# A minibinder for UPF0738 protein AN957_08970

The target is UPF0738 protein AN957_08970 from Bacillaceae.

Target sequence: MKKKIKIINAEWNKNEELVLHVEEGASILEMKPMGQMLVDSDQLAFIYVVDKDDEYTYISIPESTWPKLKNALENCTAIYITDQNEQLLLTDFHEELSYLIENIKGNSNYGEVMVEKVEALFV

Starting binder: GKKDIRLEKLTEEQLRKLFKAMKKLRREKGTKDQLKADYDPEEDLVLLYFINDKGELYVIILHNGKLKTERIN

This is the structural model for those sequences.
């Protein structure tokens, strides 16, 4: 039901901030960050919620980017998304991600695979 | 986690109310664990359960568009 946009790549900019690249053809123009994250344990992804045209869009941040998310969390660095034309700061990202990680640790409600992957990387 | 994906079924208005209440509860009571979520579409009812480090249990209730938060223990 909700629109999803996948992150396909993560890289550091010249200020050593993390930039998440949305999939080809997606536009982030006029998106507003909502400061809310969710877990998608079936896809092994974190979701960041944005608002566009009074509808929520879920930015799917897959497991492949998590090593860089860990570094960004440890260094308190800003995290953005980009579609190559626009760049958007993801507000409250560190607080929200930290909250999700703490909720997932040791919590079988998130499924064995999700818990194991999170514990192995973010502990 | 699977509870998070089930929030996807809610309307935008419901989500805005619930997200705001969740953040407020976290700020005010230090809740960390989302224990479970119950959704009853026939009753237009959403229940989200949380616990903090003090062992205090809270429920956020969205029923027929009305939101409230209660301590259960």
């Amino acid at each position: 039901m909700k629109k999803k946009i996948k992150i396909i790549n993560a890289e550091w900019n010249k200020n050593e901030e993390l930039v998440l690249h949305v999939e080809e053809g997606a536009s982030i123009l006029e998106m507003k960050p909502m400061g809310q994250m969710l877990v998608d344990s079936d896809q092994l992804a974190f979701i960041y919620v944005v608002d566009k045209d009074d509808e929520y869009t879920y930015i799917s941040i897959p497991e492949s980017t998590w090593p860089k998310l860990k570094n960004a969390l440890e260094n308190c660095t800003a995290i953005y998304i980009t579609d190559q034309n626009e760049q958007l700061l993801l507000t409250d990202f560190h607080e929200e991600l930290s909250y999700l990680i703490e909720n997932i640790k040791g919590n079988s409600n998130y499924g064995e695979v999700m818990v194991e992957k999170v514990e192995a990387l973010f502990v | 986690g699977k509870k998070d994906i089930r929030l996807e079924k809610l309307t935008e208005e419901q989500l805005r109310k619930l997200f705001k209440a969740m953040k407020k509860l976290r700020r005010e009571k230090g809740t960390k664990d989302q224990l479970k979520a119950d959704y009853d579409p026939e009753e237009d009812l959403v229940l989200l359960y949380f616990i903090n480090d003090k062992g205090e249990l809270y429920v956020i209730i969205l029923h027929n568009g009305k939101l409230k938060t209660e301590r259960i223990n």

All structures and outcomes here are computed predictions, and none has been confirmed by experiment.

## The binder helix

Q: What does E12W, which trades an acid for a large aromatic ring, do in the binder's first helix?

A: It is predicted to impair binding, so the starting design remains the incumbent, the best design so far. Neither version can be placed reliably on the target, leaving no contacts to compare.

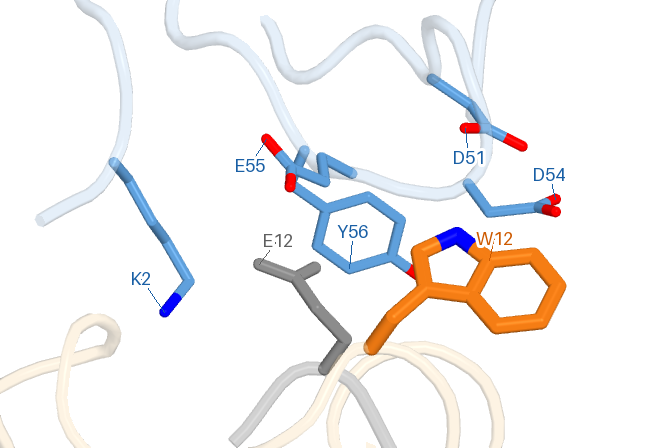
E12W, with the old side chain gray, the new one orange and target K2, D51, D54, E55 and Y56 blue. Throughout, dashed lines are the polar contacts of just the one model drawn; the text goes by what most predictions agree on, which may be fewer bonds.

Q: How does R26F fare farther along the helix?

A: It scores below the incumbent. Phenylalanine removes a positive charge, but both binding modes are too uncertain to show whether that is the cause.

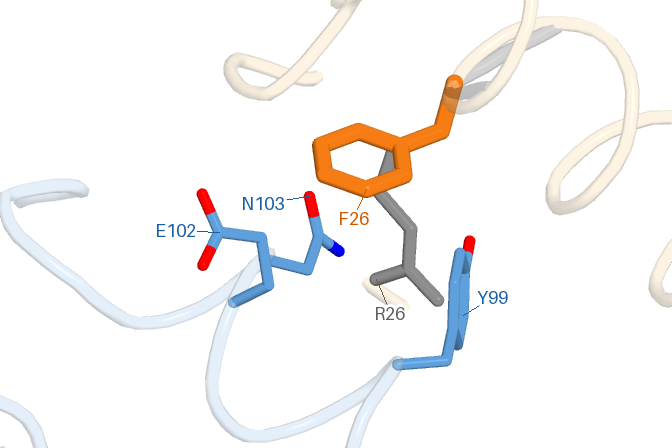
R26F near target Y99, E102 and N103, with the old binder superimposed on the new pose.

Q: What about enlarging a hydrophobic helix residue with L15W?

A: The predicted effect is negative. With no dependable model of either complex, contacts cannot explain it.

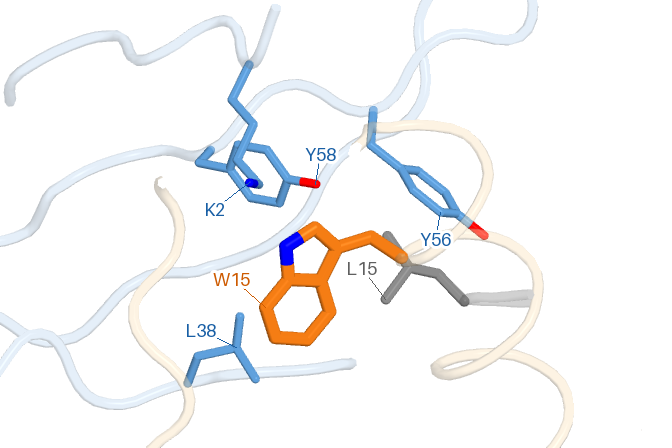
L15W with target K2, L38, Y56 and Y58.

Q: What happens when R16L makes the next position nonpolar?

A: Predicted affinity decreases. Leucine suits a helix but cannot form arginine's salt bridges, a possible cost that these uncertain structures cannot confirm.

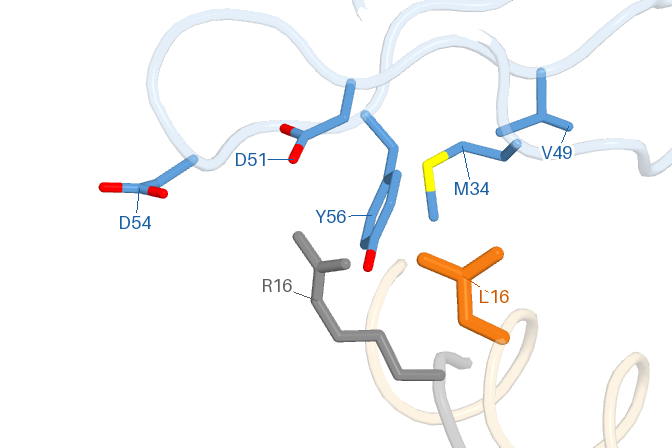
R16L with target M34, V49, D51, D54 and Y56.

Q: How does L15F, with a smaller ring than tryptophan, compare with the incumbent?

A: This trial is also predicted to be harmful, and the binder's placement stays unresolved. Both aromatics trail leucine, which suggests that extra bulk is unwelcome here.

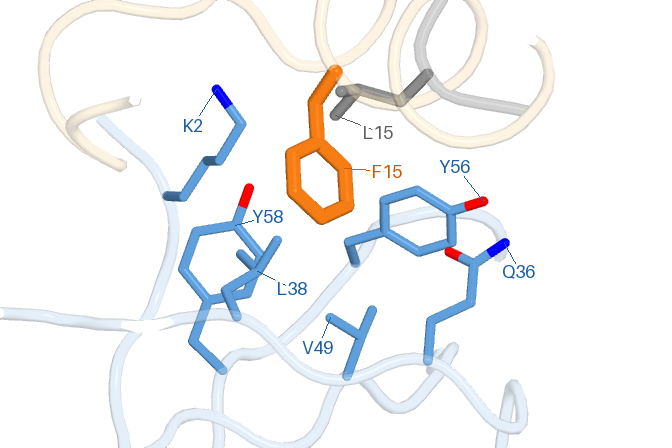
L15F with target K2, Q36, L38, V49, Y56 and Y58.

## The N-terminal loop and the helix's basic residues

Q: What follows from K9D, a charge reversal in the loop before the helix?

A: It is predicted to improve binding and is carried forward. The binder now has a credible position on the target, yet D9 makes no lasting contact there. The benefit may be indirect, since an acid near the start of a helix can stabilize it.

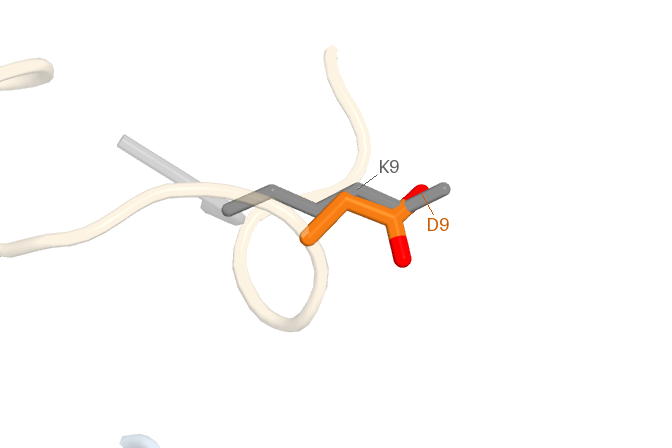
K9D, with no target residue close enough to draw.

Q: And a similar reversal within the helix, K23E?

A: Predicted affinity decreases sharply. In the incumbent, K23 donates a hydrogen bond to the backbone of target G35. Glutamate cannot act as that donor, which may be why the binding mode becomes uncertain again.

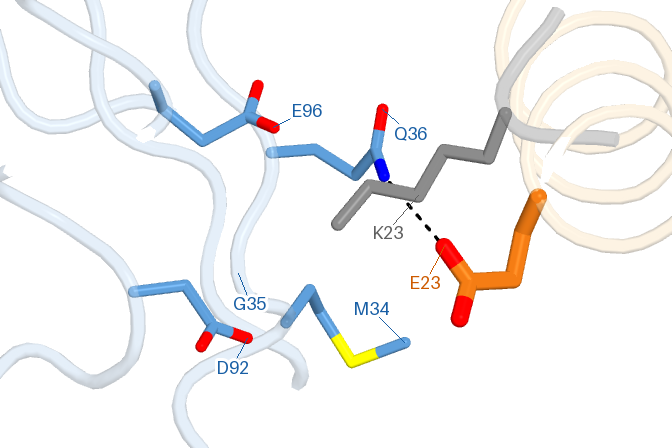
K23E with target M34, G35, Q36, D92 and E96.

Q: What is the effect of R16A, which leaves a methyl group at this helix position?

A: It scores far below the incumbent. R16 forms a salt bridge with target D51, hydrogen-bonds to the backbone of target D54 and rests against target Y56; the alanine variant has no reliable placement. Together with R16L, this suggests that the site needs a long, positively charged hydrogen-bond donor.

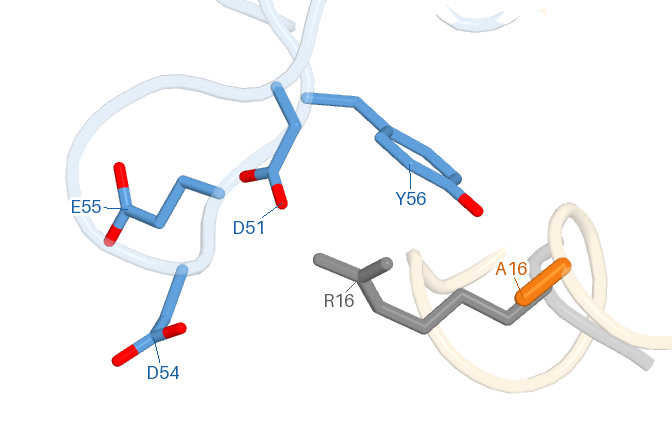
R16A with target D51, D54, E55 and Y56.

Q: How does the loop respond to K3P, close to the binder's N-terminus?

A: The predicted effect is strongly positive, and P3 joins D9 in the incumbent. Lysine has no consistent partner, whereas proline sits against target N109 and Y110, and binder K2 gains a salt bridge with target D42. Proline's ring plausibly supplies a nonpolar surface for the tyrosine while stiffening the loop.

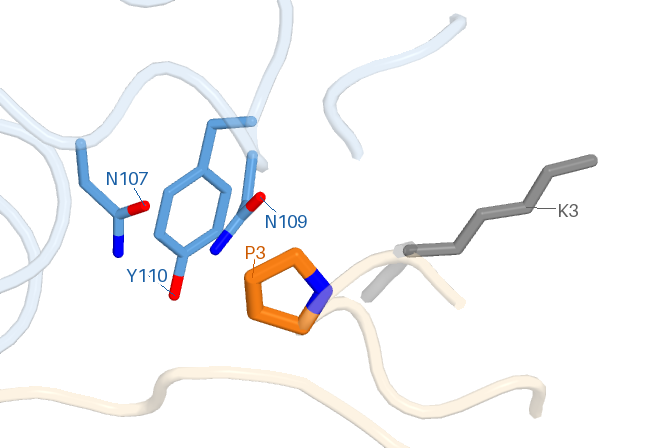
K3P near target N107, N109 and Y110, with the old binder superimposed on the new pose.

Q: What does R6V, a short branched side chain in the same loop, bring?

A: It is predicted to impair binding greatly, although neither residue steadily touches the target. Elsewhere, binder R16 loses its bonds to target D51 and D54, and binder L7 its backbone hydrogen bond to target K2. New contacts from binder D4 to target V39 and binder E12 to target K2 apparently do not compensate. Valine may be reshaping the loop.

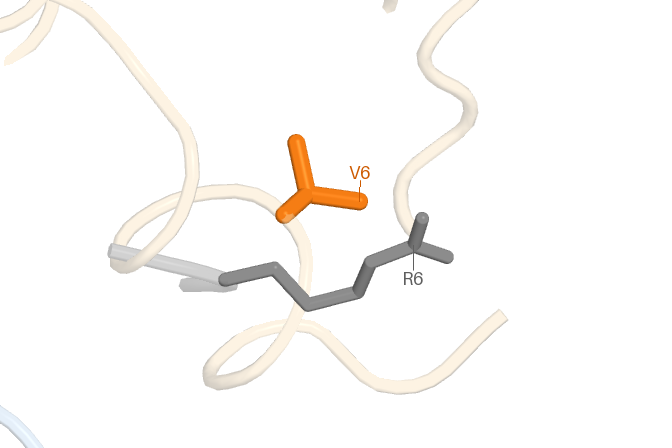
R6V, with no target residue near enough to show.

Q: Where does the loop substitution E8L rank?

A: It scores far below the incumbent. E8 pairs with the charge of target K4 and lies against target K2, and leucine keeps neither contact. Binder L7 also lets go of target K2 and Y58, and binder K23 of target Q36, while the two contacts gained with R6V reappear. The acid probably ties the loop to the target's basic N-terminus.

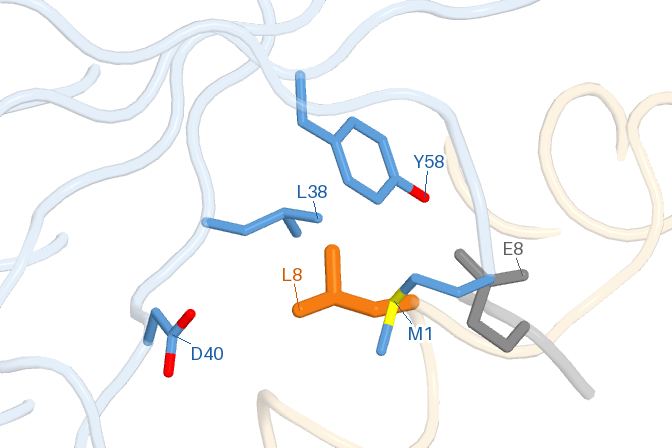
E8L near target M1, L38, D40 and Y58, with the old binder superimposed on the new pose.

## The two ends of the helix

Q: What happens with E12D, which keeps the charge on a side chain one carbon shorter?

A: Predicted affinity decreases steeply. Both acids touch target Y56 and hydrogen-bond to its backbone, but aspartate gives up the hydrogen bond to target Y58 and instead meets target K2 and E55. Binder K2 and D4 also lose their bonds to target D42 and S41, respectively. Reach seems to matter as well as charge.

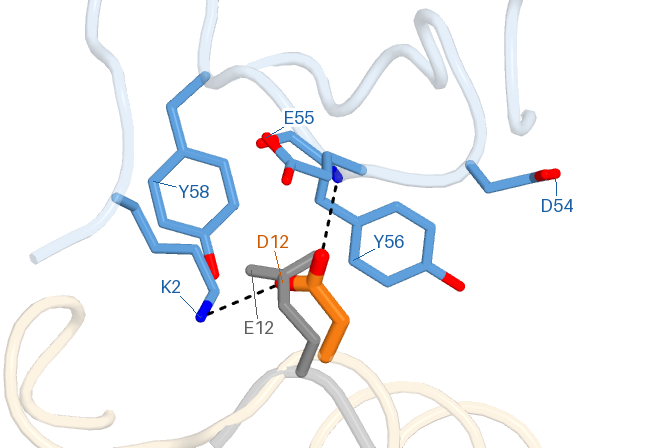
E12D with target K2, D54, E55, Y56 and Y58.

Q: Toward the other end, how does the aliphatic substitution R26I fare?

A: It is predicted to be very harmful. R26 makes a salt bridge with target E96 and leans on target Y99, both in a helix. Isoleucine cannot pair with the acid, and the modelled complex becomes unreliable.

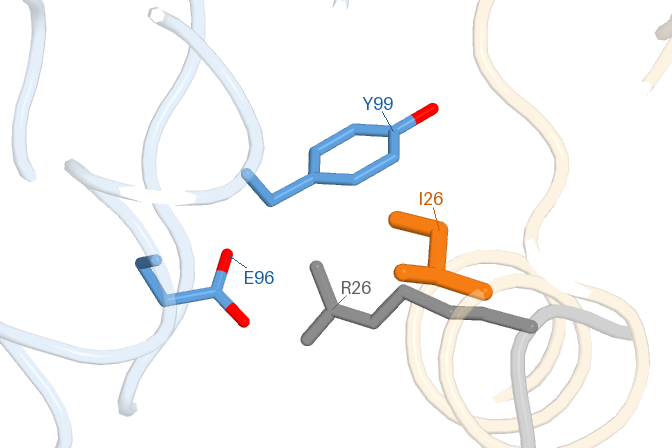
R26I with target E96 and Y99.

Q: What about a polar ring there, R26H?

A: The predicted effect is again strongly negative, with no settled binding mode. Histidine is shorter than arginine and mostly uncharged at neutral pH, so it is probably a poor partner for target E96.

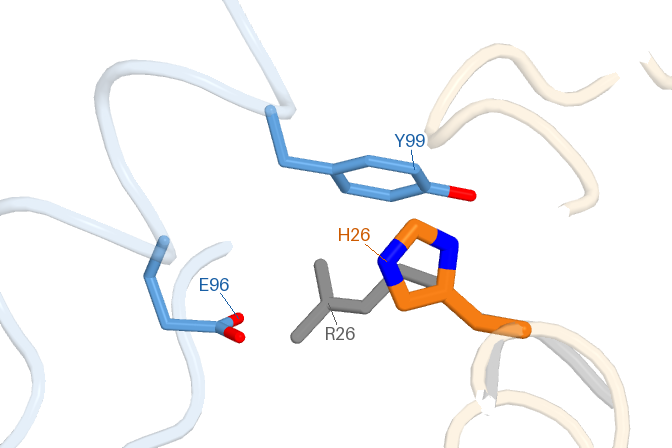
R26H near target E96 and Y99, with the variant superimposed on the earlier design's pose.

## Loop and helix positions along the binding face

Q: Back in the binder's N-terminal loop, what does D4H do?

A: It is predicted to impair binding severely. D4 lies close to the like charge of target D40, but hydrogen-bonds to both the backbone and side chain of target S41. Histidine only grazes target V39 and S41, and binder K32 and Q34 lose backbone bonds to target N103 and N107. Despite some new packing elsewhere, the lost bonds seem to outweigh any relief of repulsion.

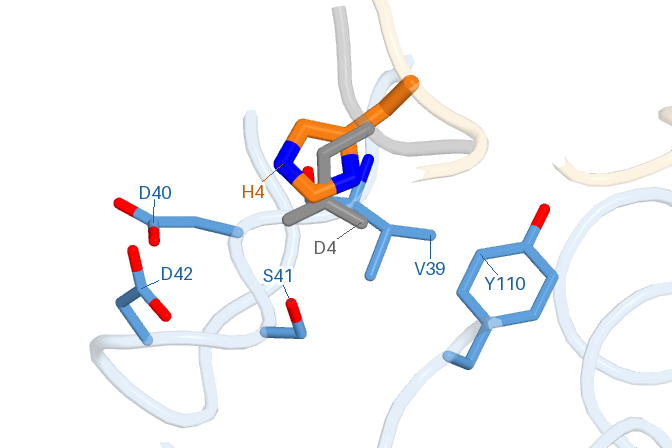
D4H with target V39, D40, S41, D42 and Y110.

Q: What comes of adding a hydroxyl in mid-helix with F19Y?

A: The variant scores far below the incumbent. F19 nestles among Q36, L38, V49 and Y56 on the target's strands, whereas the tyrosine version cannot be placed with confidence. This largely nonpolar patch may offer the hydroxyl neither room nor a partner.

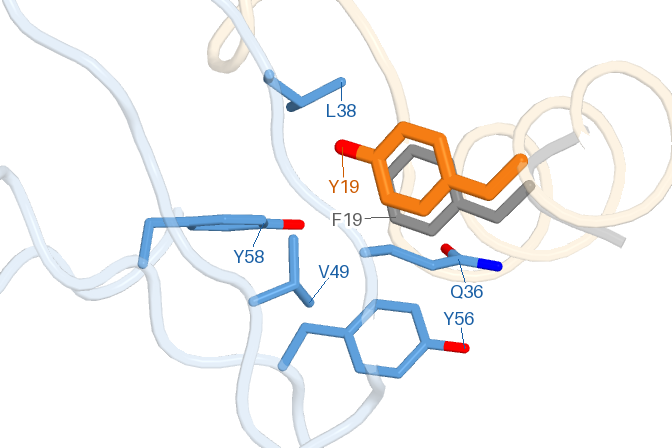
F19Y with target Q36, L38, V49, Y56 and Y58.

Q: How does tyrosine fare two helical turns along, in R26Y?

A: Predicted affinity decreases greatly, and the binder's position becomes uncertain. A ring could in principle stack on target Y99, but cannot replace the salt bridge to target E96. Loss of the positive charge is the likely common thread among all four substitutions here.

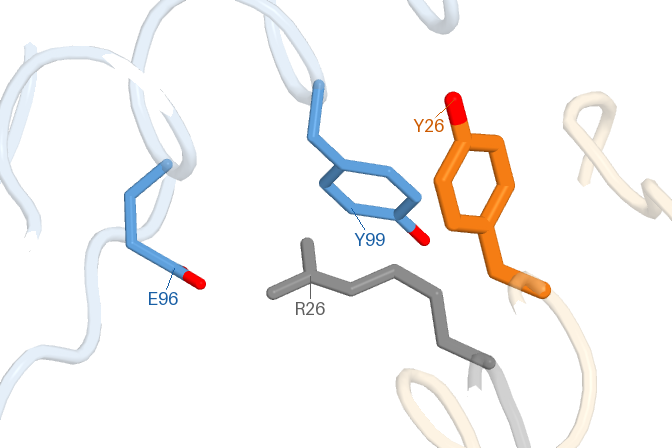
R26Y with target E96 and Y99.

## The binder strand

Q: What is the effect of K32L in the binder's first strand?

A: It is predicted to be highly harmful. K32 hydrogen-bonds to target N103 through its own backbone, and with leucine no trustworthy complex emerges. Leucine has the same backbone groups, so that contact does not explain the result.

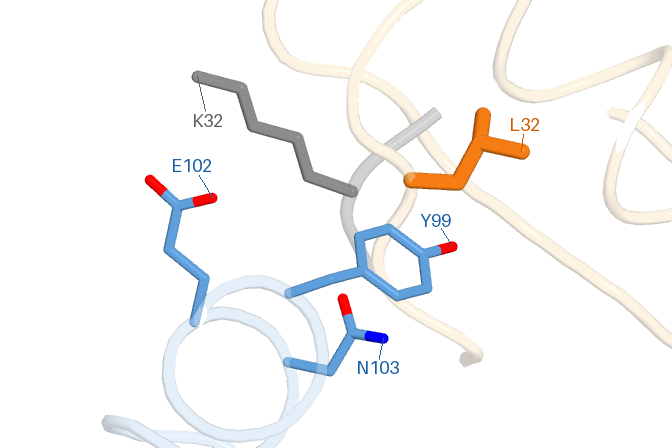
K32L near target Y99, E102 and N103, with the variant superimposed on the earlier design's pose.

Q: What does the neighbouring charge reversal, D33K, do?

A: It scores above the incumbent and replaces it. D33 offers only a backbone hydrogen bond to target N103. K33 forms a salt bridge with target E102, hydrogen-bonds to the backbones of target E102 and K105, and lies against N103, so a long cation appears to suit this spot. Binder T31 and K32 lose backbone bonds to the target, while binder Q34 gains one to N103. Binder K32 now touches target E102, and binder D4 reaches target Y110.

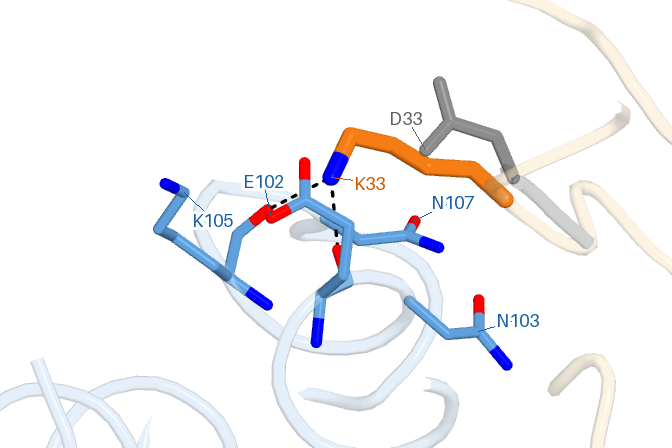
D33K with target E102, N103, K105 and N107.

## The whole interface

The best design combines K9D, K3P and D33K. It scores far above the start, and its interface is predicted with confidence.

Final binder: GKPDIRLEDLTEEQLRKLFKAMKKLRREKGTKKQLKADYDPEEDLVLLYFINDKGELYVIILHNGKLKTERIN

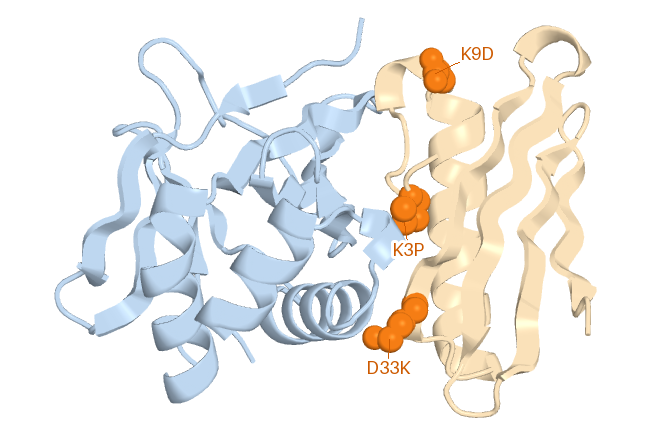
The final complex, with the target pale blue, the binder pale orange and side chains that differ from the start as orange spheres.

In the binder's loop, the predictions favor proline at 3 against target N109 and Y110, aspartate at 4 bonded to target S41, and glutamate at 8 paired with target K4. They also prefer arginine to valine at 6 and aspartate to lysine at 9, though neither position holds a steady contact.

Along the helix, they favor phenylalanine at 19 on the patch around target L38 and V49, flanked by long charged side chains. Binder E12 reaches target Y56 and Y58, binder R16 pairs with target D51, and binder K23 and R26 share target E96. In the strand, they favor lysines at 32 and 33 beside target E102, with the backbones of binder Q34 and L35 bonded to target N103, N107 and N109.

The changes to avoid, by these predictions, are replacing the interface's charge pairs with hydrophobic residues, reversing the charge at 23, shortening the acid at 12, adding a hydroxyl at 19 and placing aromatic bulk at 15.